Student: The target is an ArsR-type helix-turn-helix protein, and the binder is a nanobody against a largely helical site on it.

Target sequence: MAVSDTFAVLGDPTRRQIVAFLADGEFPAGEIADQFNVSAPAISQHLRALRLAGLVSVRPNRQQRLYSVNHQALGEAAIWLMRMGGFWNERLAAMDEAVTKT

Starting nanobody: QVQLQESGGGLVQAGDSLRLSCAASGRTSHELFSGWFRQAPGKEREFVAASSERTYTADSVKGRFTISRNNAKNTVYLQMNSLKPEDTAVYYCVALYLGRIPDEGGGLFKNYWGQGTQVTVSS

Co-folded model of the target and the binder:
């Protein structure tokens, strides 16, 4: 998986907020959709993008599909960015600042 | 509200060893990684080593520096062997945390830096 694809996916503020929501638990798509002012199909598209990027995992539980953050994948991508030096550090800091000010 | 406190820096001679420690206090859930950067005078801050489920080291220190951690103490260590004058720098501890919903005045991704500890290697 290319690290640039990971940060392209996280460029969307809704997807960043979904990742933050999933940090503490596992949730079905319906509960995730309830947290955001976005339609159920839009949430499904966001979750698909996050899953294909490897940042979110899904597991079956009874008749539901539970989504969770892949903490290892996100951490590994972030370490890769920081290893590339100041250019990537500036991008990571800019992303963090954009999120903290909204 | 994570605070990082480095220790273990100092003045040593080429060939010596040092072990740096970085203790984290405060909220420590959802850590993505912790690690070390360094900055020599007049240069940009550069990556040294990081630890998550795996460890990573910069090529310039590979085989000489080892990162390790003690999760019970929320502490990460940098063992620096065979030190060279080129390793002279301020060493900064860093930790990256995944934040929760951003309604508390905090960011989604929270990176914390220590104040730095000076390592000086004389020839």
């Amino acid at each position: 998986m290319a690290v640039s694809d990971t940060f392209a996916v996280l460029g969307d503020p809704t997807r960043r907020q979904i990742v933050a929501f999933l940090a503490d638990g596992e949730f079905p798509a319906g509960e995730i959709a309830d947290q955001f002012n976005v339609s159920a199909p839009a949430i499904s598209q966001h979750l698909r993008a996050l899953r294909l990027a490897g940042l979110v995992s899904v597991r079956p539980n009874r008749q539901q599909r539970l989504y969770s953050v892949n903490h290892q994948a996100l951490g590994e991508a972030a370490i890769w960015l920081m290893r590339m030096g100041g250019f990537w550090n500036e991008r990571l800091a800019a992303m963090d600042e954009a999120v903290t000010k909204t | 509200q994570v605070q990082l406190q480095e220790s273990g820096g100092g003045l040593v001679q080429a060939g010596d060893s040092l072990r740096l420690s970085c203790a984290a206090s405060g909220r420590t859930s959802h850590e993505l990684f912790s690690g070390w950067f360094r900055q020599a005078p007049g240069k940009e801050r550069e990556f040294v080593a990081a630890s998550s489920e795996r460890t990573y080291t910069a090529d310039s220190v590979k085989g000489r520096f080892t990162i390790s951690r003690n999760n019970a103490k929320n502490t990460v260590y940098l063992q620096m062997n065979s030190l060279k004058p080129e390793d002279t720098a301020v060493y900064y501890c860093v930790a990256l945390y995944l934040g929760r919903i951003p309604d508390e005045g905090g960011g989604l991704f929270k990176n914390y830096w220590g104040q730095g500890t000076q390592v000086t290697v004389s020839s």

How do they meet?

Tutor: Every structure and outcome here is predicted, not measured. Numbering runs sequentially along each chain, without an antibody scheme. Binder Leu32, Phe33, Leu98 and Phe109 cover a nonpolar surface that includes target Ala23, Leu74, Ile79, Met82 and Met95. Target Asp24 and Glu76 offer polar contacts. Each step builds on the best design so far, the reference.

Student: What does Arg54→Asn/Tyr56→His do in CDR2?

Tutor: It is predicted to be beneficial and becomes the reference. Arg54 only grazes target Glu76, whereas Asn54 rests against it and makes a backbone hydrogen bond. His56 keeps tyrosine's hydrogen bond to Glu76 and contact with target Ile79, but leaves target Arg83. Binder Glu53 also gains a backbone bond to Glu76, so the smaller pair may let the loop settle around that carboxylate.

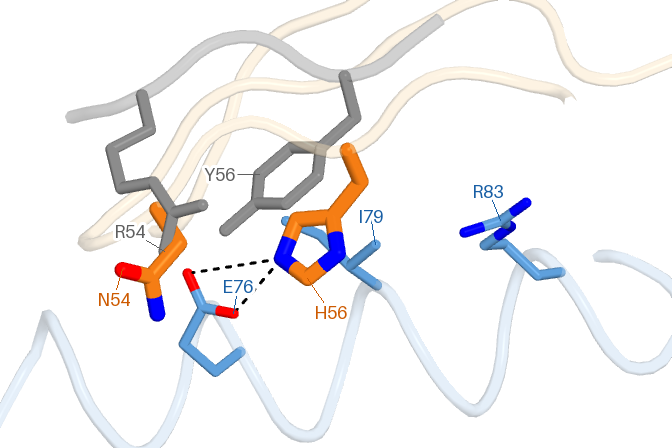
Arg54→Asn/Tyr56→His beside target Glu76, Ile79 and Arg83, with old side chains gray, new ones orange and target residues blue. Dashes in these pictures mark polar contacts in a single prediction; the text counts only contacts that most of the models share.

Student: And Glu53→Leu/Val94→Asn/Leu98→Glu/Gly99→Ser?

Tutor: Predicted affinity is far lower, and no reliable pose emerges. In the reference, Leu98 lies against target Ala23, Val69 and Leu74, and Glu53 against target Gln72 and Glu76. A charge in Leu98's nonpolar niche is a plausible cost, though the four edits cannot be separated.

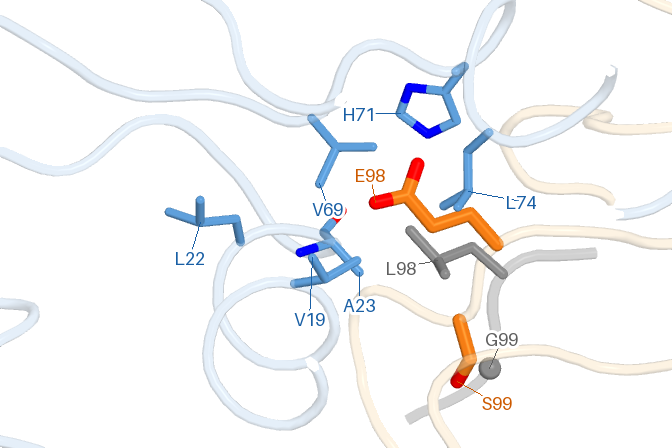
Leu98→Glu/Gly99→Ser overlaid on the earlier pose, near target Ala23, Val69 and Leu74.

Student: How does Ser51→Tyr fare?

Tutor: It is predicted to be neutral, so the reference stays. Serine skims target Ile79, and tyrosine finds no lasting partner. A hydrogen bond to target Glu76 passes from binder Glu53 to Ser52, perhaps offsetting some lost packing.

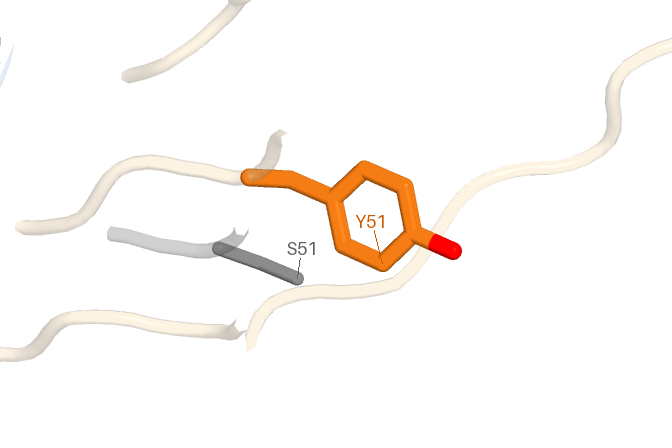
Ser51→Tyr, with no target residue near enough to draw.

Student: What about Leu96→Trp/Leu98→Arg/Gly99→Asp/Ile101→Val in CDR3?

Tutor: This step comes out behind in the prediction, with the binder's placement uncertain. Of the original residues, only Leu98 makes substantial contact. Arginine probably suits its nonpolar surroundings poorly, but the other edits may contribute.

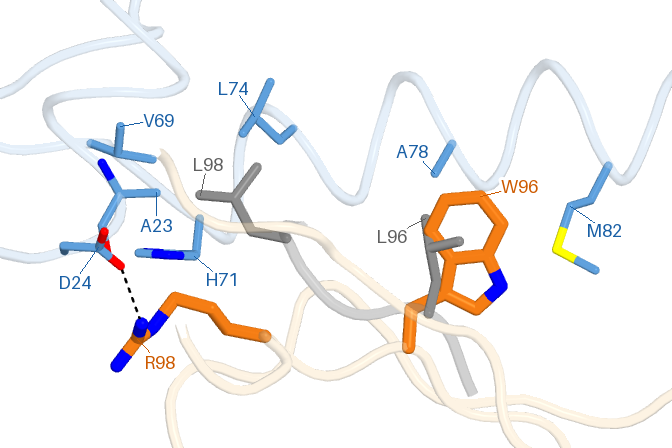
Leu96→Trp/Leu98→Arg near target Ala23, Val69, Leu74 and Met82.

Student: What happens with Asn54→Lys?

Tutor: Predicted affinity is about the same, and Asn54 stays. Lysine loses the backbone hydrogen bond to target Glu76, while binder His30 and Ile101 gain contacts with target Ala23 and Gln17. That particular bond therefore seems dispensable.

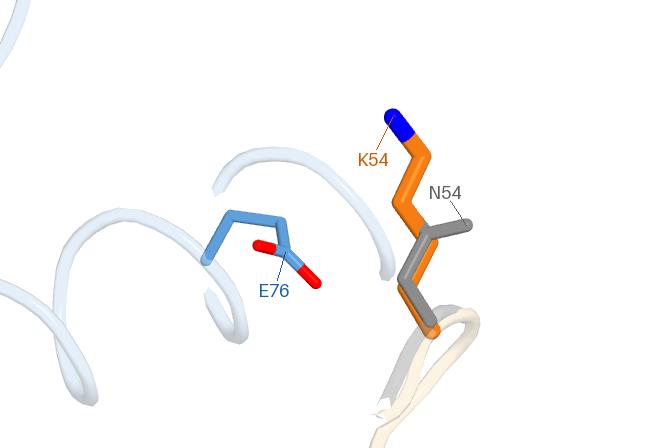
Asn54→Lys beside target Glu76, with the old binder overlaid on the new pose.

Student: And Asn111→Leu?

Tutor: It is predicted to improve binding and is carried forward. Asparagine lightly touches target Asn89; leucine brushes target Met82 instead, and binder Phe109 gains contact with target Leu10. A nonpolar side chain may suit the methionine's neighborhood, though such light contact explains little.

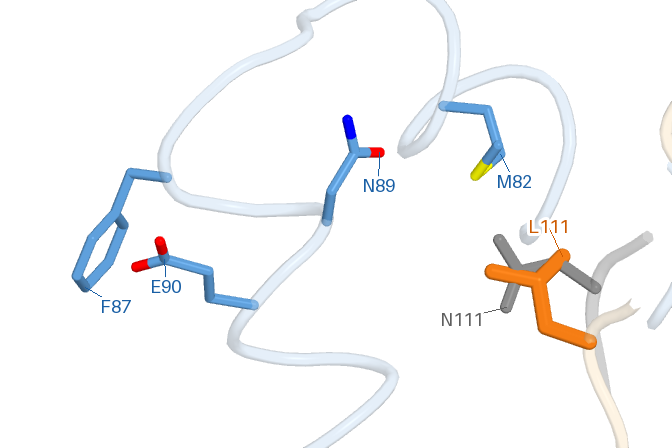
Asn111→Leu near target Met82, Phe87 and Asn89.

Student: What does Leu32→His do in CDR1?

Tutor: The edit is predicted to be harmful. Leucine sits against target His71 and Leu74. Histidine hydrogen-bonds to His71 but gives up Leu74, and binder Phe109 and Trp113 lose contacts too. The new bond apparently cannot repay the lost nonpolar packing, and leucine stays.

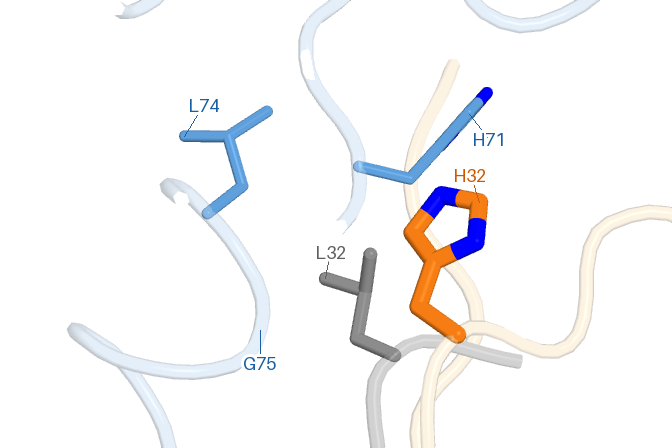
Leu32→His beside target His71, Leu74 and Gly75.

Student: How about Asp103→Asn?

Tutor: It is predicted to be harmless, but is not adopted. Neither residue holds a contact with the target, which may be why removing the charge matters little.

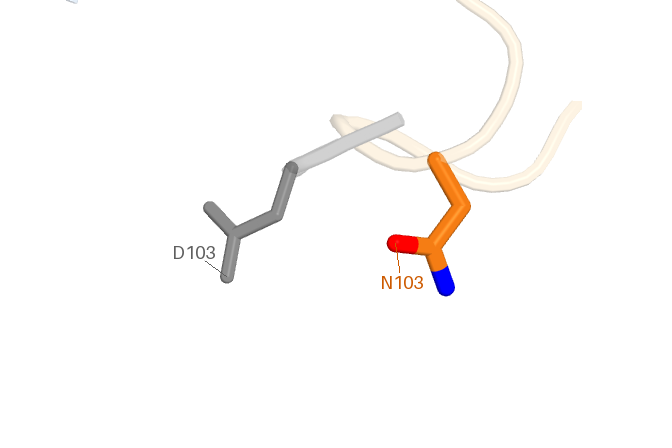
Asp103→Asn, with the old binder overlaid on the new pose and no target residue in range.

Student: What comes of Ser51→Lys/Ser52→Met?

Tutor: The pair is predicted to impair binding. Lys51 has no stable partner. Ser52 touches only target Gly75, while methionine also reaches target Gln72, Glu76 and Ile79. However, binder Glu53 loses its hold on Gln72 and Glu76, including the backbone bond. Added bulk may displace the neighboring part of the loop.

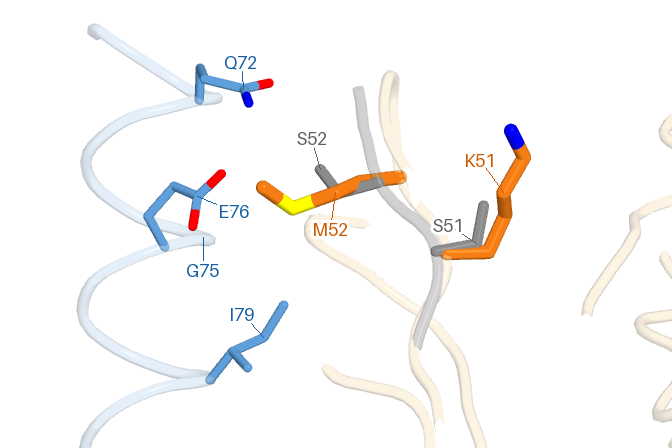
Ser51→Lys/Ser52→Met near target Gln72, Gly75, Glu76 and Ile79, with the old binder overlaid on the new pose.

Student: And Leu96→Trp by itself?

Tutor: Predicted affinity is lower. Leucine just reaches target Ala78, whereas tryptophan presses against target Ala78, Met82 and Leu92. Meanwhile binder Leu32, Ser52 and Glu53 each lose a contact. The large ring seems to gain local packing at the expense of the fit elsewhere.

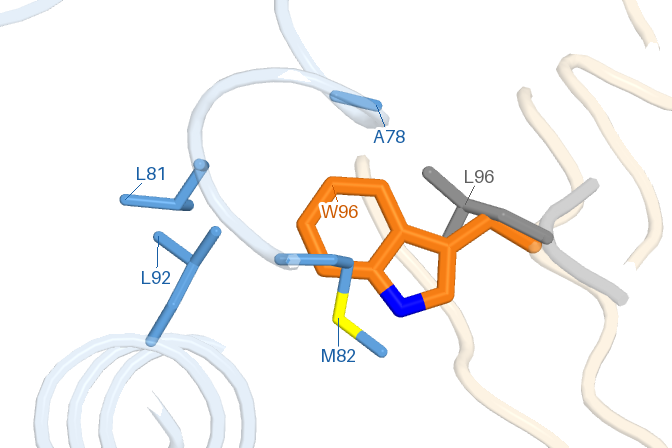
Leu96→Trp among target Ala78, Met82 and Leu92.

Student: Where does Ser52→His/Glu53→Thr/Asn54→Tyr/Gly107→Arg land?

Tutor: Behind the reference in the prediction. His52 hydrogen-bonds to target Glu76, and Arg107 forms a salt bridge with target Asp96. Yet binder positions 53 and 54 both lose their backbone bonds to Glu76 and touch only target Gln72. The earlier arrangement around the carboxylate may be worth more than these additions.

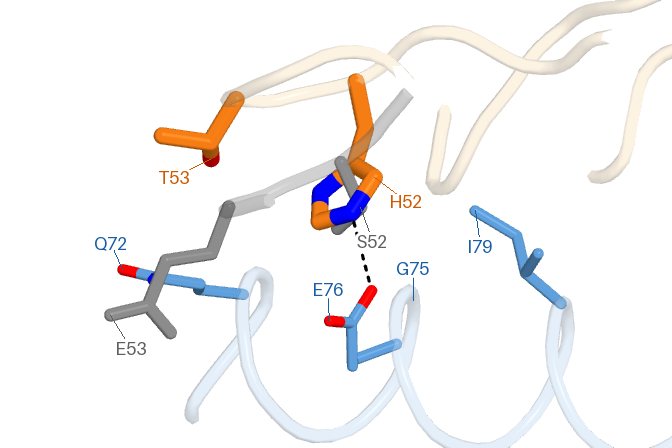
Ser52→His/Glu53→Thr beside target Gln72, Glu76 and Ile79.

Student: What about Gly106→Ile?

Tutor: It is neutral in the prediction, so glycine remains. A faint contact with target Thr100 disappears, and isoleucine finds no steady surface to bury its side chain against.

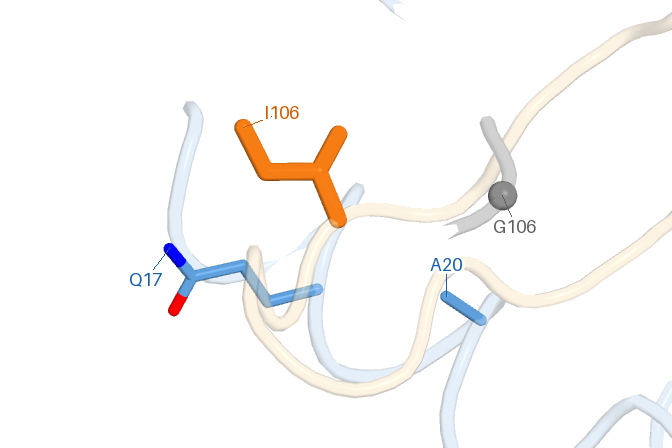
Gly106→Ile near target Gln17 and Ala20, with the old binder overlaid on the new pose.

Student: And Leu32→His/Ser52→Gln/Ile101→Met/Phe109→His?

Tutor: This set is predicted to be strongly deleterious and yields no dependable pose. In the reference, Phe109 nestles among target Phe7, Leu10, Leu74 and Met95, a greasy cluster that polar histidine probably fits poorly. Leu32→His is already unfavorable alone, so position 109 cannot take all the blame.

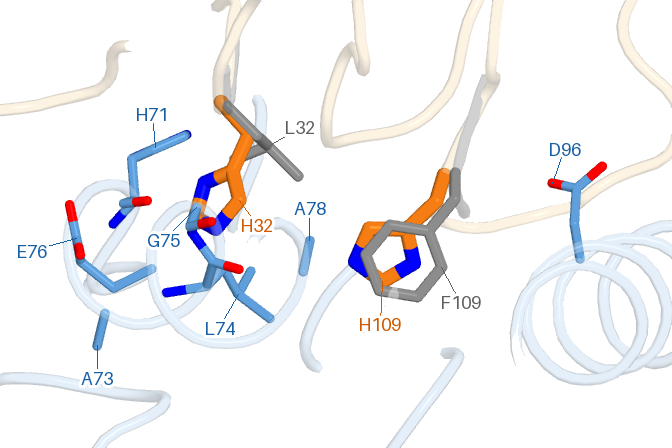
Leu32→His/Phe109→His overlaid on the earlier pose, near target His71, Leu74 and Asp96.

Student: How does Ala50→Tyr/Leu98→Arg/Gly106→Met/Leu108→Lys do?

Tutor: It falls far behind in the prediction, and the binder cannot be placed with confidence. In the reference, Ala50 meets target Ile79, Leu98 meets target Ala23 and Val69, and Leu108 covers target Leu10, Val19 and Ala20. Charges replacing both leucines could spoil that nonpolar packing, and tyrosine may crowd alanine's space.

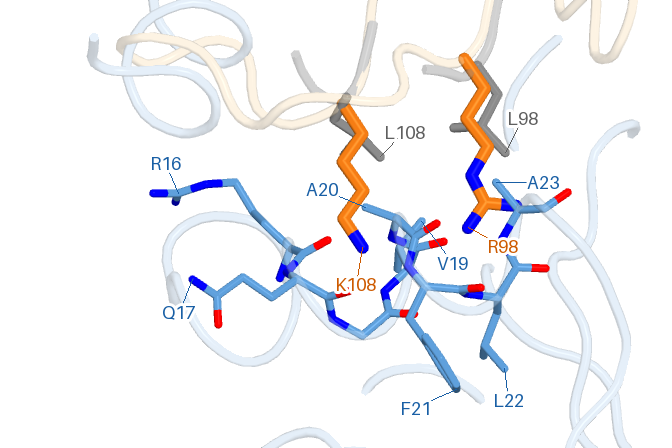
Leu98→Arg/Leu108→Lys overlaid on the earlier pose, near target Val19, Ala20 and Ala23.

Student: What does Gly106→Ala change?

Tutor: Predicted affinity hardly moves, and the reference stands. Like isoleucine, alanine loses the glancing contact with target Thr100 and gains no partner, suggesting a tolerant position.

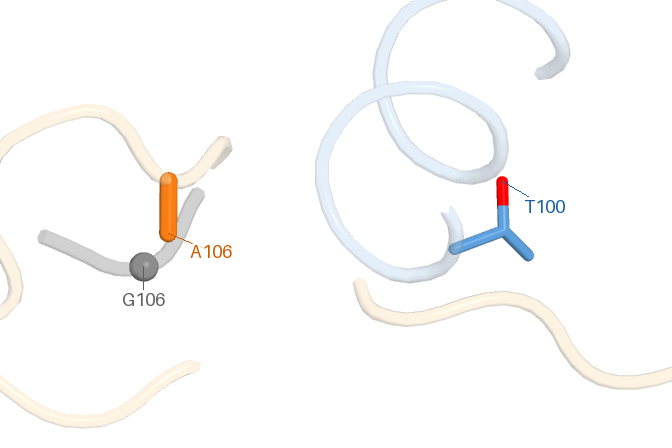
Gly106→Ala near target Thr100.

Student: And Gly99→Leu/Arg100→Ser/Asp103→Asn/Gly107→Ser?

Tutor: Together they are predicted to be helpful, and all four enter the reference. Before and after, binder positions 99 and 100 only skim the target helix around Ala20, position 107 grazes target Asp96, and position 103 has no partner. Binder Leu111 gains contact with target Trp88, but the contacts do not clearly explain the gain.

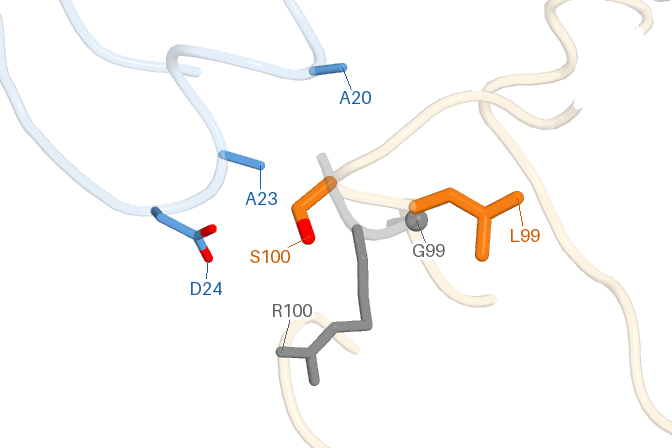
Gly99→Leu/Arg100→Ser beside target Ala20, Ala23 and Asp24.

Student: What about Pro102→Val?

Tutor: Predicted affinity is higher, and valine is kept. Proline rests on target Ala20, whereas valine lies against target Arg16 and Gln17. Binder Leu96 gains contact with target Met95, and the backbones of binder Phe109 and Leu4 bond to target Asp96 and Thr100, although contacts with target Trp88 and Leu92 are lost. Removing proline's rigid ring may let CDR3 seat itself better.

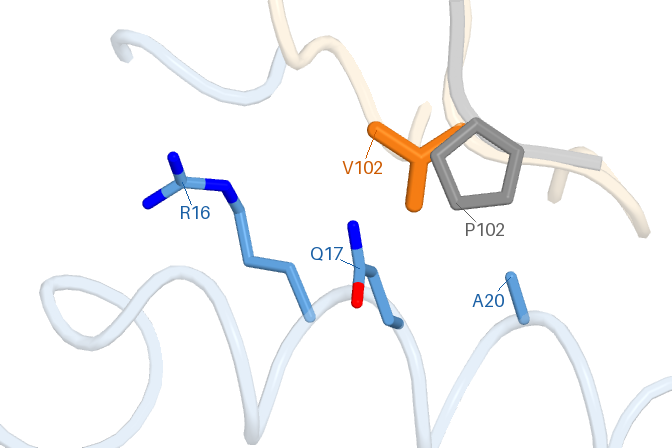
Pro102→Val beside target Arg16, Gln17 and Ala20.

Student: How does Phe33→Tyr/Ala58→Ser/Leu96→Gly/Ile101→Thr fare?

Tutor: It is predicted to be deleterious, so the reference stays. Tyr33 keeps phenylalanine's contacts with target Ala78, Ile79 and Met82, and binder positions 58 and 101 have little contact either way. Gly96 loses leucine's packing against target Met95, the pose shifts, and binder Leu4 and Phe109 lose their backbone bonds to target Thr100 and Asp96. Removing the leucine side chain may loosen this region, though no edit is isolated here.

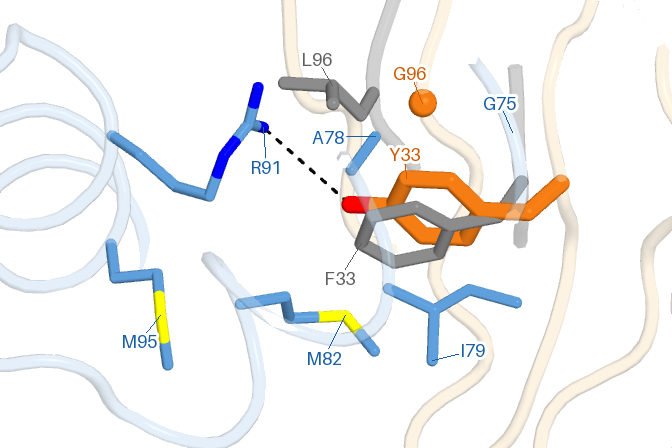
Phe33→Tyr/Leu96→Gly near target Ala78, Ile79, Met82 and Met95.

Student: Which design is best overall?

Tutor: The one carrying Arg54→Asn/Tyr56→His/Gly99→Leu/Arg100→Ser/Pro102→Val/Asp103→Asn/Gly107→Ser/Asn111→Leu, which comes out far ahead of the start in the prediction, with a confidently modelled interface.

Its sequence: QVQLQESGGGLVQAGDSLRLSCAASGRTSHELFSGWFRQAPGKEREFVAASSENTHTADSVKGRFTISRNNAKNTVYLQMNSLKPEDTAVYYCVALYLLSIVNEGGSLFKLYWGQGTQVTVSS

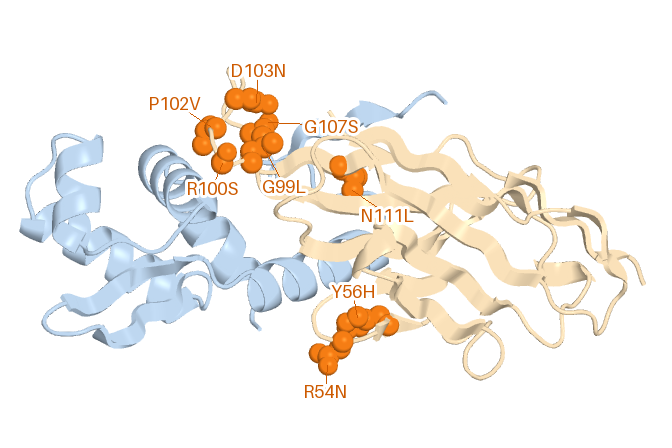
The final complex, with the target pale blue, the binder pale orange and side chains changed from the start as orange spheres.

Student: So what does this target want from a binder?

Tutor: The predictions favor a nonpolar core: binder Leu32 and Phe109 on target Leu74, Phe33 on target Ile79 and Met82, and Leu98 and Leu108 along the target helix bearing Ala20 and Ala23. They also favor valine at binder position 102 and leucine at 96 and 111.

Around that core, they favor a compact CDR2, with small Ser52 beside target Gly75, and His56 and the loop backbone bonding to target Glu76. Binder residues 108 to 113 pair backbone to backbone with the target stretch from Ala94 to Thr100.

They disfavor histidine at binder position 32 and tryptophan at 96. With less certainty, since the edits come in groups, they also disfavor charges at 98 or 108, histidine at 109, glycine at 96 and bulk at 52. A new contact is best judged by what the rest of the interface loses to make it.